# Tuning a minibinder against a PIN family toxin

A phenylalanine, met by two binder side chains at once, marked a greasy patch on the target, a PIN family toxin from a Prevotellaceae toxin-antitoxin system. Facing it was a helical minibinder of 83 residues. All structures and binding effects here were computed, not measured.

Target sequence: MKLFLDTNVLIDFILERPQFYNAAAMIVSYAFEKKVSICVSSLSLVTANFICIERCSMPIDVFRRKIDFLRNFMEVCSVDSSDIYHSYDLEWKDFEDGVQYYSAIRSGADYLVTRNAKDFEKSDIEVVSTDEACALL

Starting binder: SNLTAEELAELAERLGEEFRAAARRGAPAAELKRIHDQFRLAVFQATLKSDDPDSPRLRRLKRILPANRKILDAVIEEERRRQ

Predicted complex (target, then binder):
């Protein structure tokens, strides 16, 4: 089973956000034990770097240690020009969600994991909450 | 969390004991799953924060994880058969 984590789920784990961390960390713990595969888009890492460091003032060395940990078992899925162009056709409110969606499709993930499934209204991949993903593990 | 690796390991030990006590009482799968999820998370966080993640204490906790999961899976299966 392969889970594509949206940018917010990745950030929830990195920042240890109180309301959201436990579900994200459960998913990451199973991936660390190699019982599930997880992936994120390359765009999610750029966004996480900006949000965690610039917006949330996480020390750079702390952010880098968390990424160094994740890179041992987390796949990074490329973002292709086709993902960008297809995202314009989706008419979703958040352009980045569209890019993530197409990256998830191309990655061959079984599920797209997000805190808010309605952000992915027109999905050919099954969209689950973090709690729903935990129930599969 | 502001808990230290040692405090998380202690929490994991208590949750592991709580799981086994609940299993001996015949607690339902839902209760066992809640305790087991808390136990897994405590072991994982203790491992992440530890200076020695392969310590005897943490290795013991990591062995308890699959042992308790096997008990949980058996209770889940029994409940599904009974509906």
């Amino acid at each position: 089973m392969k889970l594509f984590l949206d940018t917010n789920v990745l950030i929830d784990f990195i920042l240890e956000r109180p309301q959201f961390y436990n579900a994200a960390a459960m998913i990451v713990s199973y991936a660390f034990e190699k019982k599930v595969s997880i992936c994120v888009s390359s765009l999610s890492l750029v966004t996480a770097n900006f949000i965690c460091i610039e917006r949330c003032s996480m020390p750079i060395d702390v952010f880098r240690r968390k990424i160094d940990f994740l890179r041992n078992f987390m796949e990074v899925c490329s973002v292709d020009s086709s993902d960008i162009y297809h995202s314009y056709d989706l008419e979703w409110k958040d352009f980045e969600d569209g890019v993530q969606y197409y990256s998830a499709i191309r990655s061959g993930a079984d599920y797209l994991v997000t805190r808010n499934a309605k952000d992915f209204e027109k999905s050919d991949i099954e969209v689950v909450s973090t709690d729903e993903a935990c129930a599969l593990l | 969390s502001n808990l230290t690796a040692e405090e998380l390991a202690e929490l994991a030990e208590r949750l592991g004991e709580e799981f086994r006590a609940a299993a001996r009482r015949g607690a339902p799968a839902a209760e066992l799953k809640r305790i087991h999820d808390q136990f897994r998370l405590a072991v994982f966080q203790a491992t992440l924060k530890s200076d020695d993640p392969d310590s005897p204490r943490l290795r013991r906790l990591k062995r308890i994880l699959p042992a308790n999961r096997k008990i949980l899976d058996a209770v889940i299966e029994e409940e599904r058969r009974r509906q």

That residue was the target's Phe69. From the binder's second helix, Leu48 rested against it, while Phe44 lay among target Phe13, Val28, Ser29, Phe32 and Phe69. A turn earlier, binder Arg40 formed a salt bridge with target Glu33. Each trial changed the current lead, the best binder up to that point.

Trial 1. Predicted affinity for the R24E and Q45E variant stayed about the same. Binder position 24 made no lasting contact either way. Glu45 added a hydrogen bond to target Tyr21 but brought negative charge near target Glu16, effects that may have cancelled. Neither change was kept.

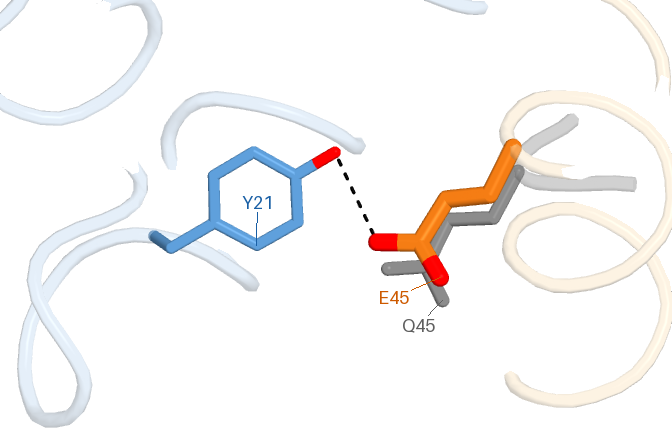
Q45E beside target Tyr21, with the old side chain gray, the new one orange and the target blue. Dashes in these pictures mark polar contacts in a single prediction; a bond that most other predictions lack is treated as absent in the text.

Trial 2. With L41H and F44S, modelled binding stayed roughly where it was. His41 lost leucine's contacts with target Asn22 and Ala25, and little Ser44 reached only target Phe32. The binder shifted and found hydrogen bonds to target Ser29, Tyr30 and Glu33, perhaps in compensation. The starting design remained the current lead.

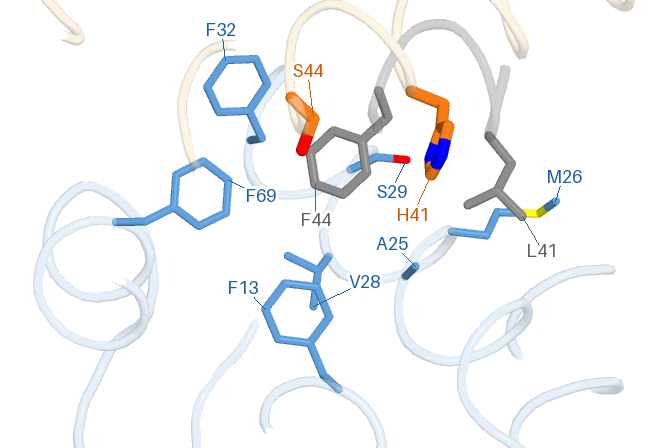
F44S and L41H with target residues including Phe13, Ala25, Phe32 and Phe69.

Trial 3. Relative to the current lead, L41I and F44K made a far poorer predicted binder. No reliable bound arrangement emerged, so contacts could not explain it. Plausibly, burying a charged lysine among the target's phenylalanines was costly.

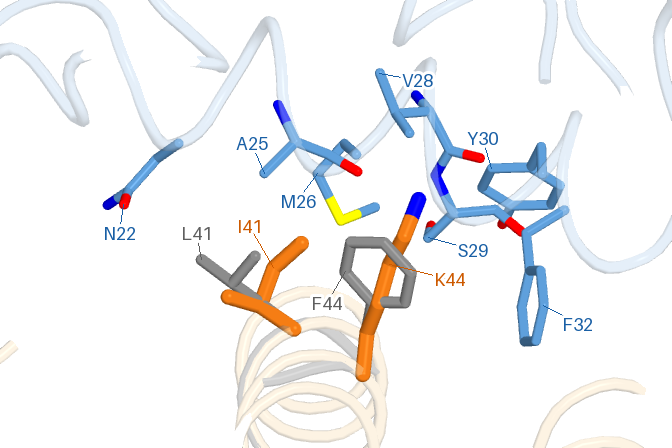
F44K and L41I, overlaid on the earlier pose, near target Asn22, Ala25, Val28 and Phe32.

Trial 4. In the V43L and F44L variant, computed binding was stronger, and both changes were kept. Position 43 made no steady contact. Leu44 stayed in the hydrophobic patch, trading target Phe32 for Ala25, while binder Thr47 picked up Phe32 and binder Arg40 gained a hydrogen bond to target Ser29. A smaller, still greasy side chain may have seated the helix better.

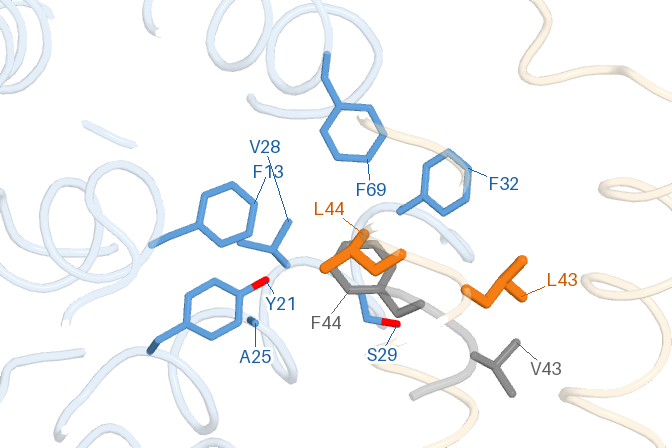
F44L and V43L with target Phe13, Ala25, Val28, Ser29, Phe32 and Phe69.

Trial 5. Predicted affinity for the L44I and L48H variant fell sharply. Ile44 reached target Phe32 but lost Ala25 and Val28. His48 left target Arg65 and Phe69, hydrogen bonding instead to Lys66 and the Phe13 backbone. Those polar bonds apparently did not repay the lost hydrophobic packing.

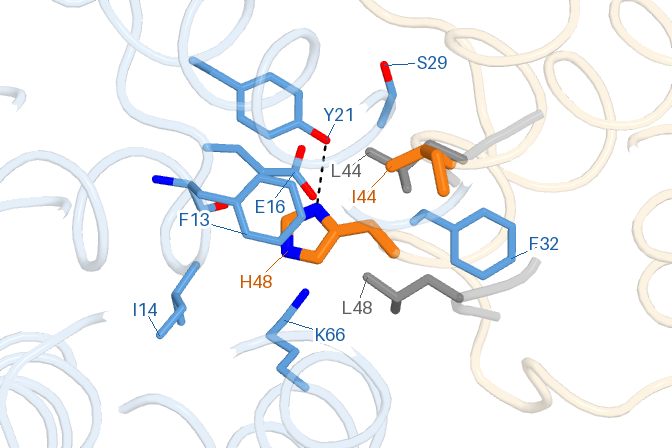
L48H and L44I near target Phe13, Glu16, Tyr21, Phe32 and Lys66.

Trial 6. When it came to R40T and L41Y, modelled binding got much worse. Tyr41 hydrogen bonded to target Asn22, but short Thr40 touched only target Ser29, giving up arginine's salt bridge to Glu33 and its packing against Met26 and Tyr30. Lost reach and charge were a likely cause.

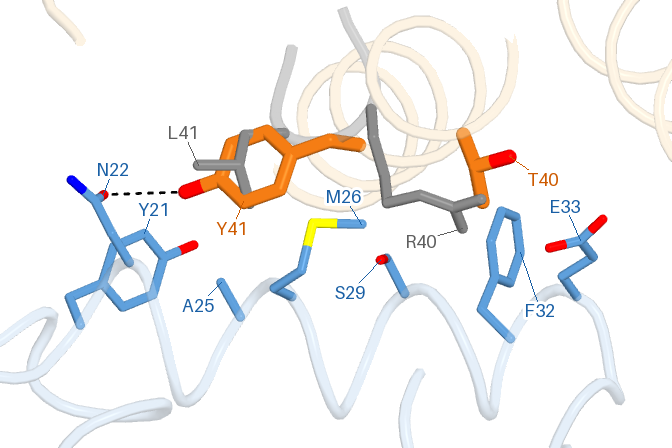
L41Y and R40T with target Asn22, Met26, Ser29 and Glu33.

Trial 7. Against the current lead, L41F and R69Y gave a much poorer predicted binder. Phe41 kept target Ala25 and Met26 but lost Asn22. On the binder's third helix, Tyr69 leaned on target Lys35, whereas arginine had hydrogen bonded to target Tyr30 and the Leu137 backbone. Either loss could have mattered.

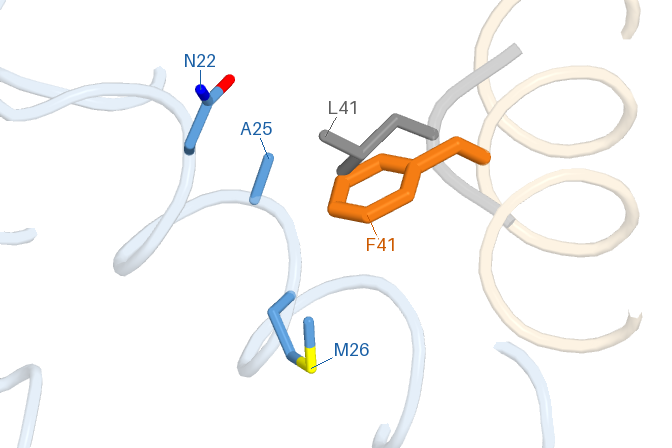
L41F beside target Asn22, Ala25 and Met26.

Trial 8. In the R24E and L48I variant, computed binding was stronger, making it the current lead. Glu24 had no lasting target partner. Ile48 held target Arg65 and Phe69 but dropped leucine's contacts with Phe13 and Lys66 and a backbone hydrogen bond to Arg65. The contacts did not explain the gain.

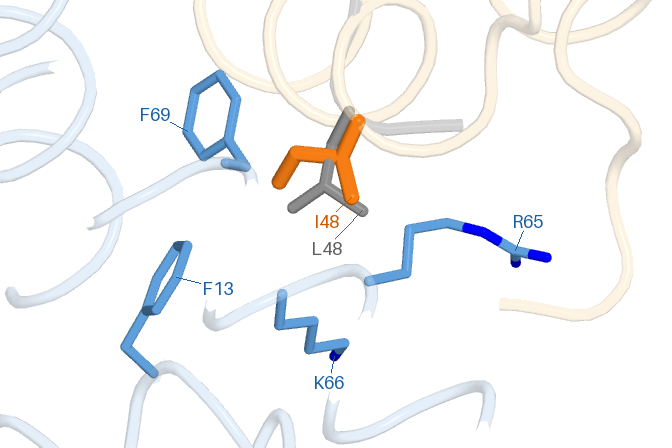
L48I among target Phe13, Arg65, Lys66 and Phe69.

Trial 9. Predicted affinity for the T47L and R69I variant went down. Leu47 added target Phe69 to threonine's contact with Phe32. Ile69 lay against target Glu33 and Lys35, without arginine's hydrogen bonds. A greasy side chain probably suited those charged neighbours poorly.

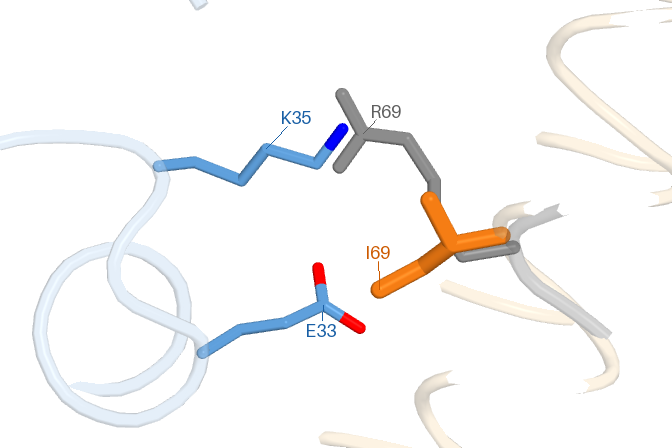
R69I near target Glu33 and Lys35, with the old binder overlaid on the new pose.

Trial 10. With R40M and T47W, modelled binding became far weaker. Trp47 spanned target Phe32 and Phe69. Met40 still reached target Ser29 and Glu33, but made neither the hydrogen bond nor the salt bridge, suggesting that length alone could not replace arginine. Tryptophan's bulk may also have hurt.

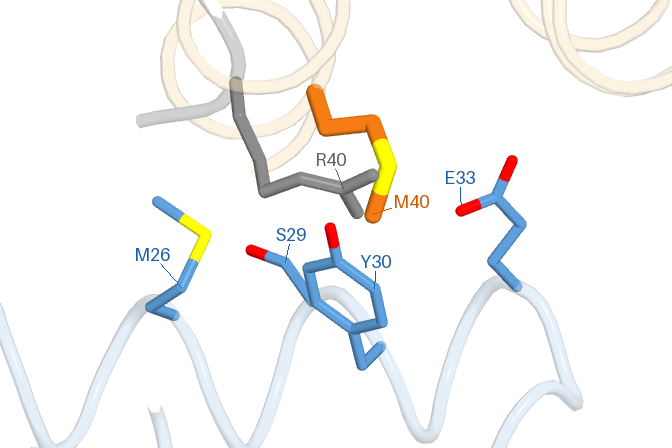
R40M with target Met26, Ser29, Tyr30 and Glu33.

Trial 11. Compared with the current lead, R40W and L41W made a far poorer predicted binder, which could not be placed confidently on the target. Adjacent tryptophans may have crowded the surface around target Met26, besides removing the charge that had paired with Glu33.

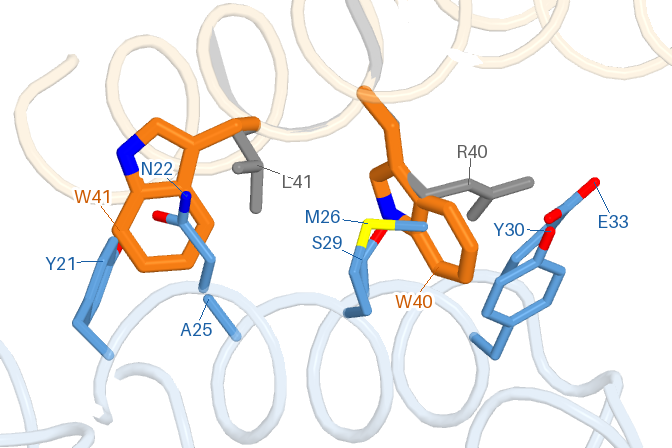
R40W and L41W, overlaid on the earlier pose, near target Asn22, Met26, Tyr30 and Glu33.

Trial 12. In the R40Y and T47W variant, computed binding was much weaker. Its placement was too uncertain for contacts to be read. Tyrosine can donate a hydrogen bond, but it offered no positive charge for target Glu33, one possible reason for the drop.

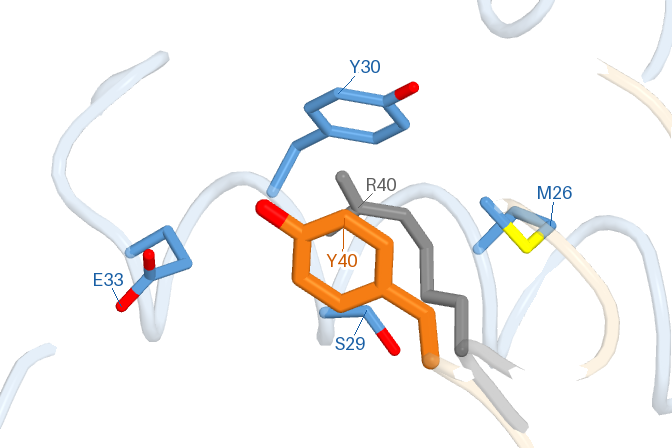
R40Y beside target Met26, Ser29, Tyr30 and Glu33.

Trial 13. Predicted affinity for the D37I and R40K variant dropped steeply. Ile37 touched target Met26, as aspartate had. Lys40 preserved the salt bridge to target Glu33, yet lost the Ser29 hydrogen bond and the packing against Met26 and Tyr30. Arginine's broad, flat tip seemed to offer more than charge, although D37I might have shared the blame.

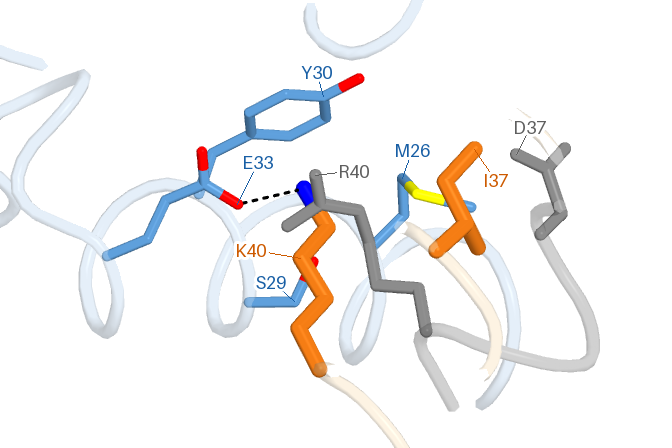
R40K and D37I with target Met26, Ser29, Tyr30 and Glu33.

Trial 14. As for Q45V and K62I, modelled binding got far worse. Val45 could not make glutamine's hydrogen bond to target Tyr21 and only grazed the ring. Ile62 scarcely reached target Phe32, where lysine had rested. Both branched replacements were probably too short.

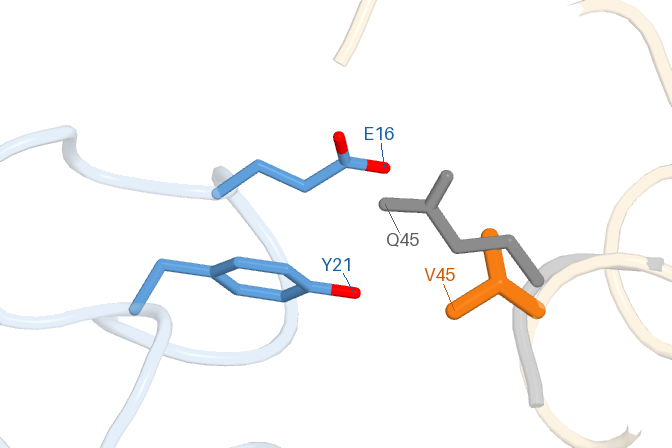
Q45V near target Glu16 and Tyr21.

Trial 15. Relative to the current lead, D37S and T47G made a better predicted binder, and both were carried forward. Ser37 let go of target Met26, and Gly47 left target Phe32, merely brushing Phe69. Binder His36 and Arg40 gained packing against target Glu33, so trimming may have let the helix settle differently. His36 also hydrogen bonded to Glu33, but that bond had appeared in many losing variants too.

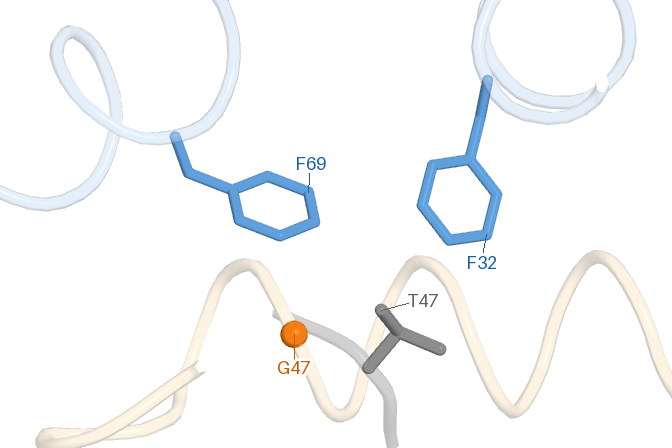
T47G beside target Phe32 and Phe69.

Trial 16. In the P53G and K62E variant, computed binding was weaker. Gly53 lost proline's contact with target Phe69 and may have loosened the binder's loop. Glu62 still lay against target Phe32, though its reversed charge might have been unwelcome near target Glu33.

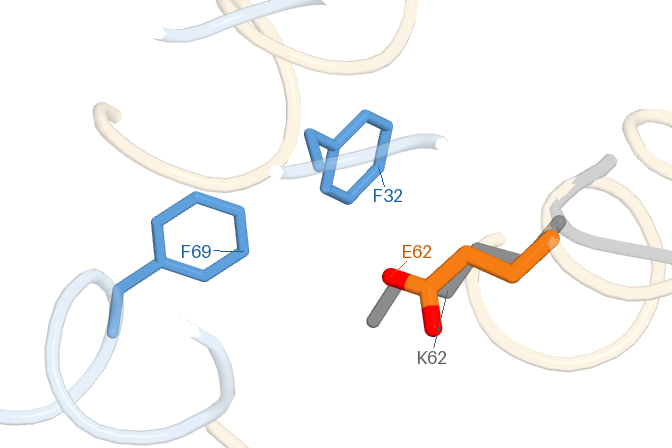
K62E with target Phe32 and Phe69.

Trial 17. Predicted affinity for the L44F and L65Y variant fell sharply, and no dependable bound structure emerged. Leu44 had occupied the hydrophobic patch, and Leu65 had touched target Phe32 and Glu33. Larger rings on both sides may have overfilled the space around Phe32.

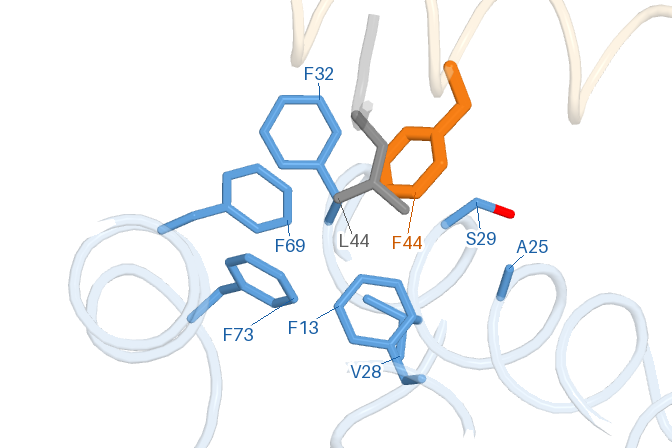
L44F among target Phe13, Val28, Phe32, Phe69 and Phe73.

Trial 18. With S37D and L44F, both returns to starting residues, modelled binding got much worse. Asp37 regained target Met26, and Phe44 touched the same target residues as leucine. However, the binder shifted, losing hydrogen bonds from its His36 to target Glu33 and its Arg40 to target Ser29. Together with the previous trial, this suggested that phenylalanine fitted the remodelled interface poorly, though neither trial isolated it.

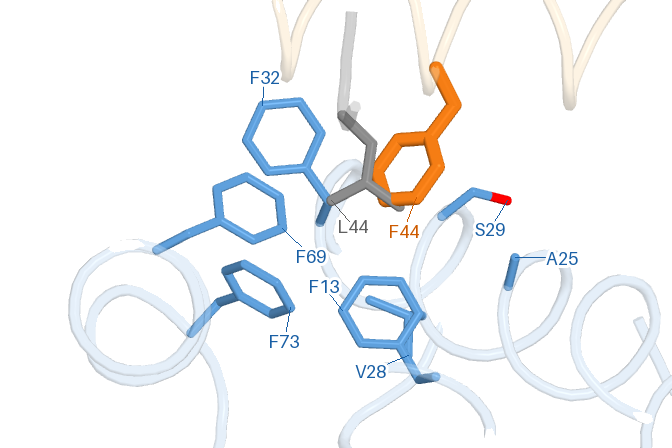
L44F with target Phe13, Ala25, Ser29, Phe32 and Phe69.

The best design came from trial 15 and carried R24E, D37S, V43L, F44L, T47G and L48I. Its predicted binding was far better than the starting design's, and its interface was modelled with confidence.

Final binder: SNLTAEELAELAERLGEEFRAAAERGAPAAELKRIHSQFRLALLQAGIKSDDPDSPRLRRLKRILPANRKILDAVIEEERRRQ

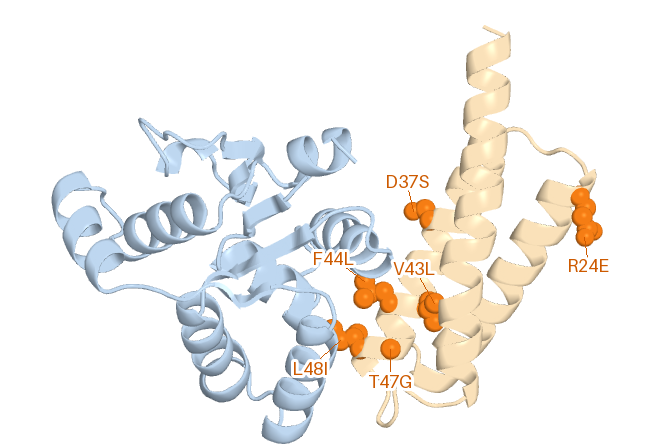
The final complex, with the target pale blue, the binder pale orange and side chains that differ from the start as orange spheres.

The predictions favored medium-sized hydrophobic side chains against the target's phenylalanines. Binder Leu44 sat among target Phe13, Val28, Phe32 and Phe69, while binder Ile48 finally reached target Phe13, Lys66, Phe69 and Leu70. Around them, binder Leu43, Lys62 and Leu65 covered target Phe32, and binder Pro53 met target Phe69. Small residues were favored together at binder positions 37 and 47.

At the polar edge, the predictions favored arginine at binder position 40, linking target Ser29, Tyr30 and Glu33; every variant that replaced it fared far worse. Binder His36 and Arg69 also engaged Glu33, and binder Gln45 hydrogen bonded to target Tyr21. Binder Lys49 and Asp51 formed salt bridges with target Glu16 and Arg65, respectively.

Because changes came in pairs, blame for any single one remained an inference. Still, the predictions argued against large aromatics at binder positions 40, 41 and 47, lysine or a restored phenylalanine at 44, histidine at 48, and short, greasy replacements for the long polar side chains at 45, 62 and 69.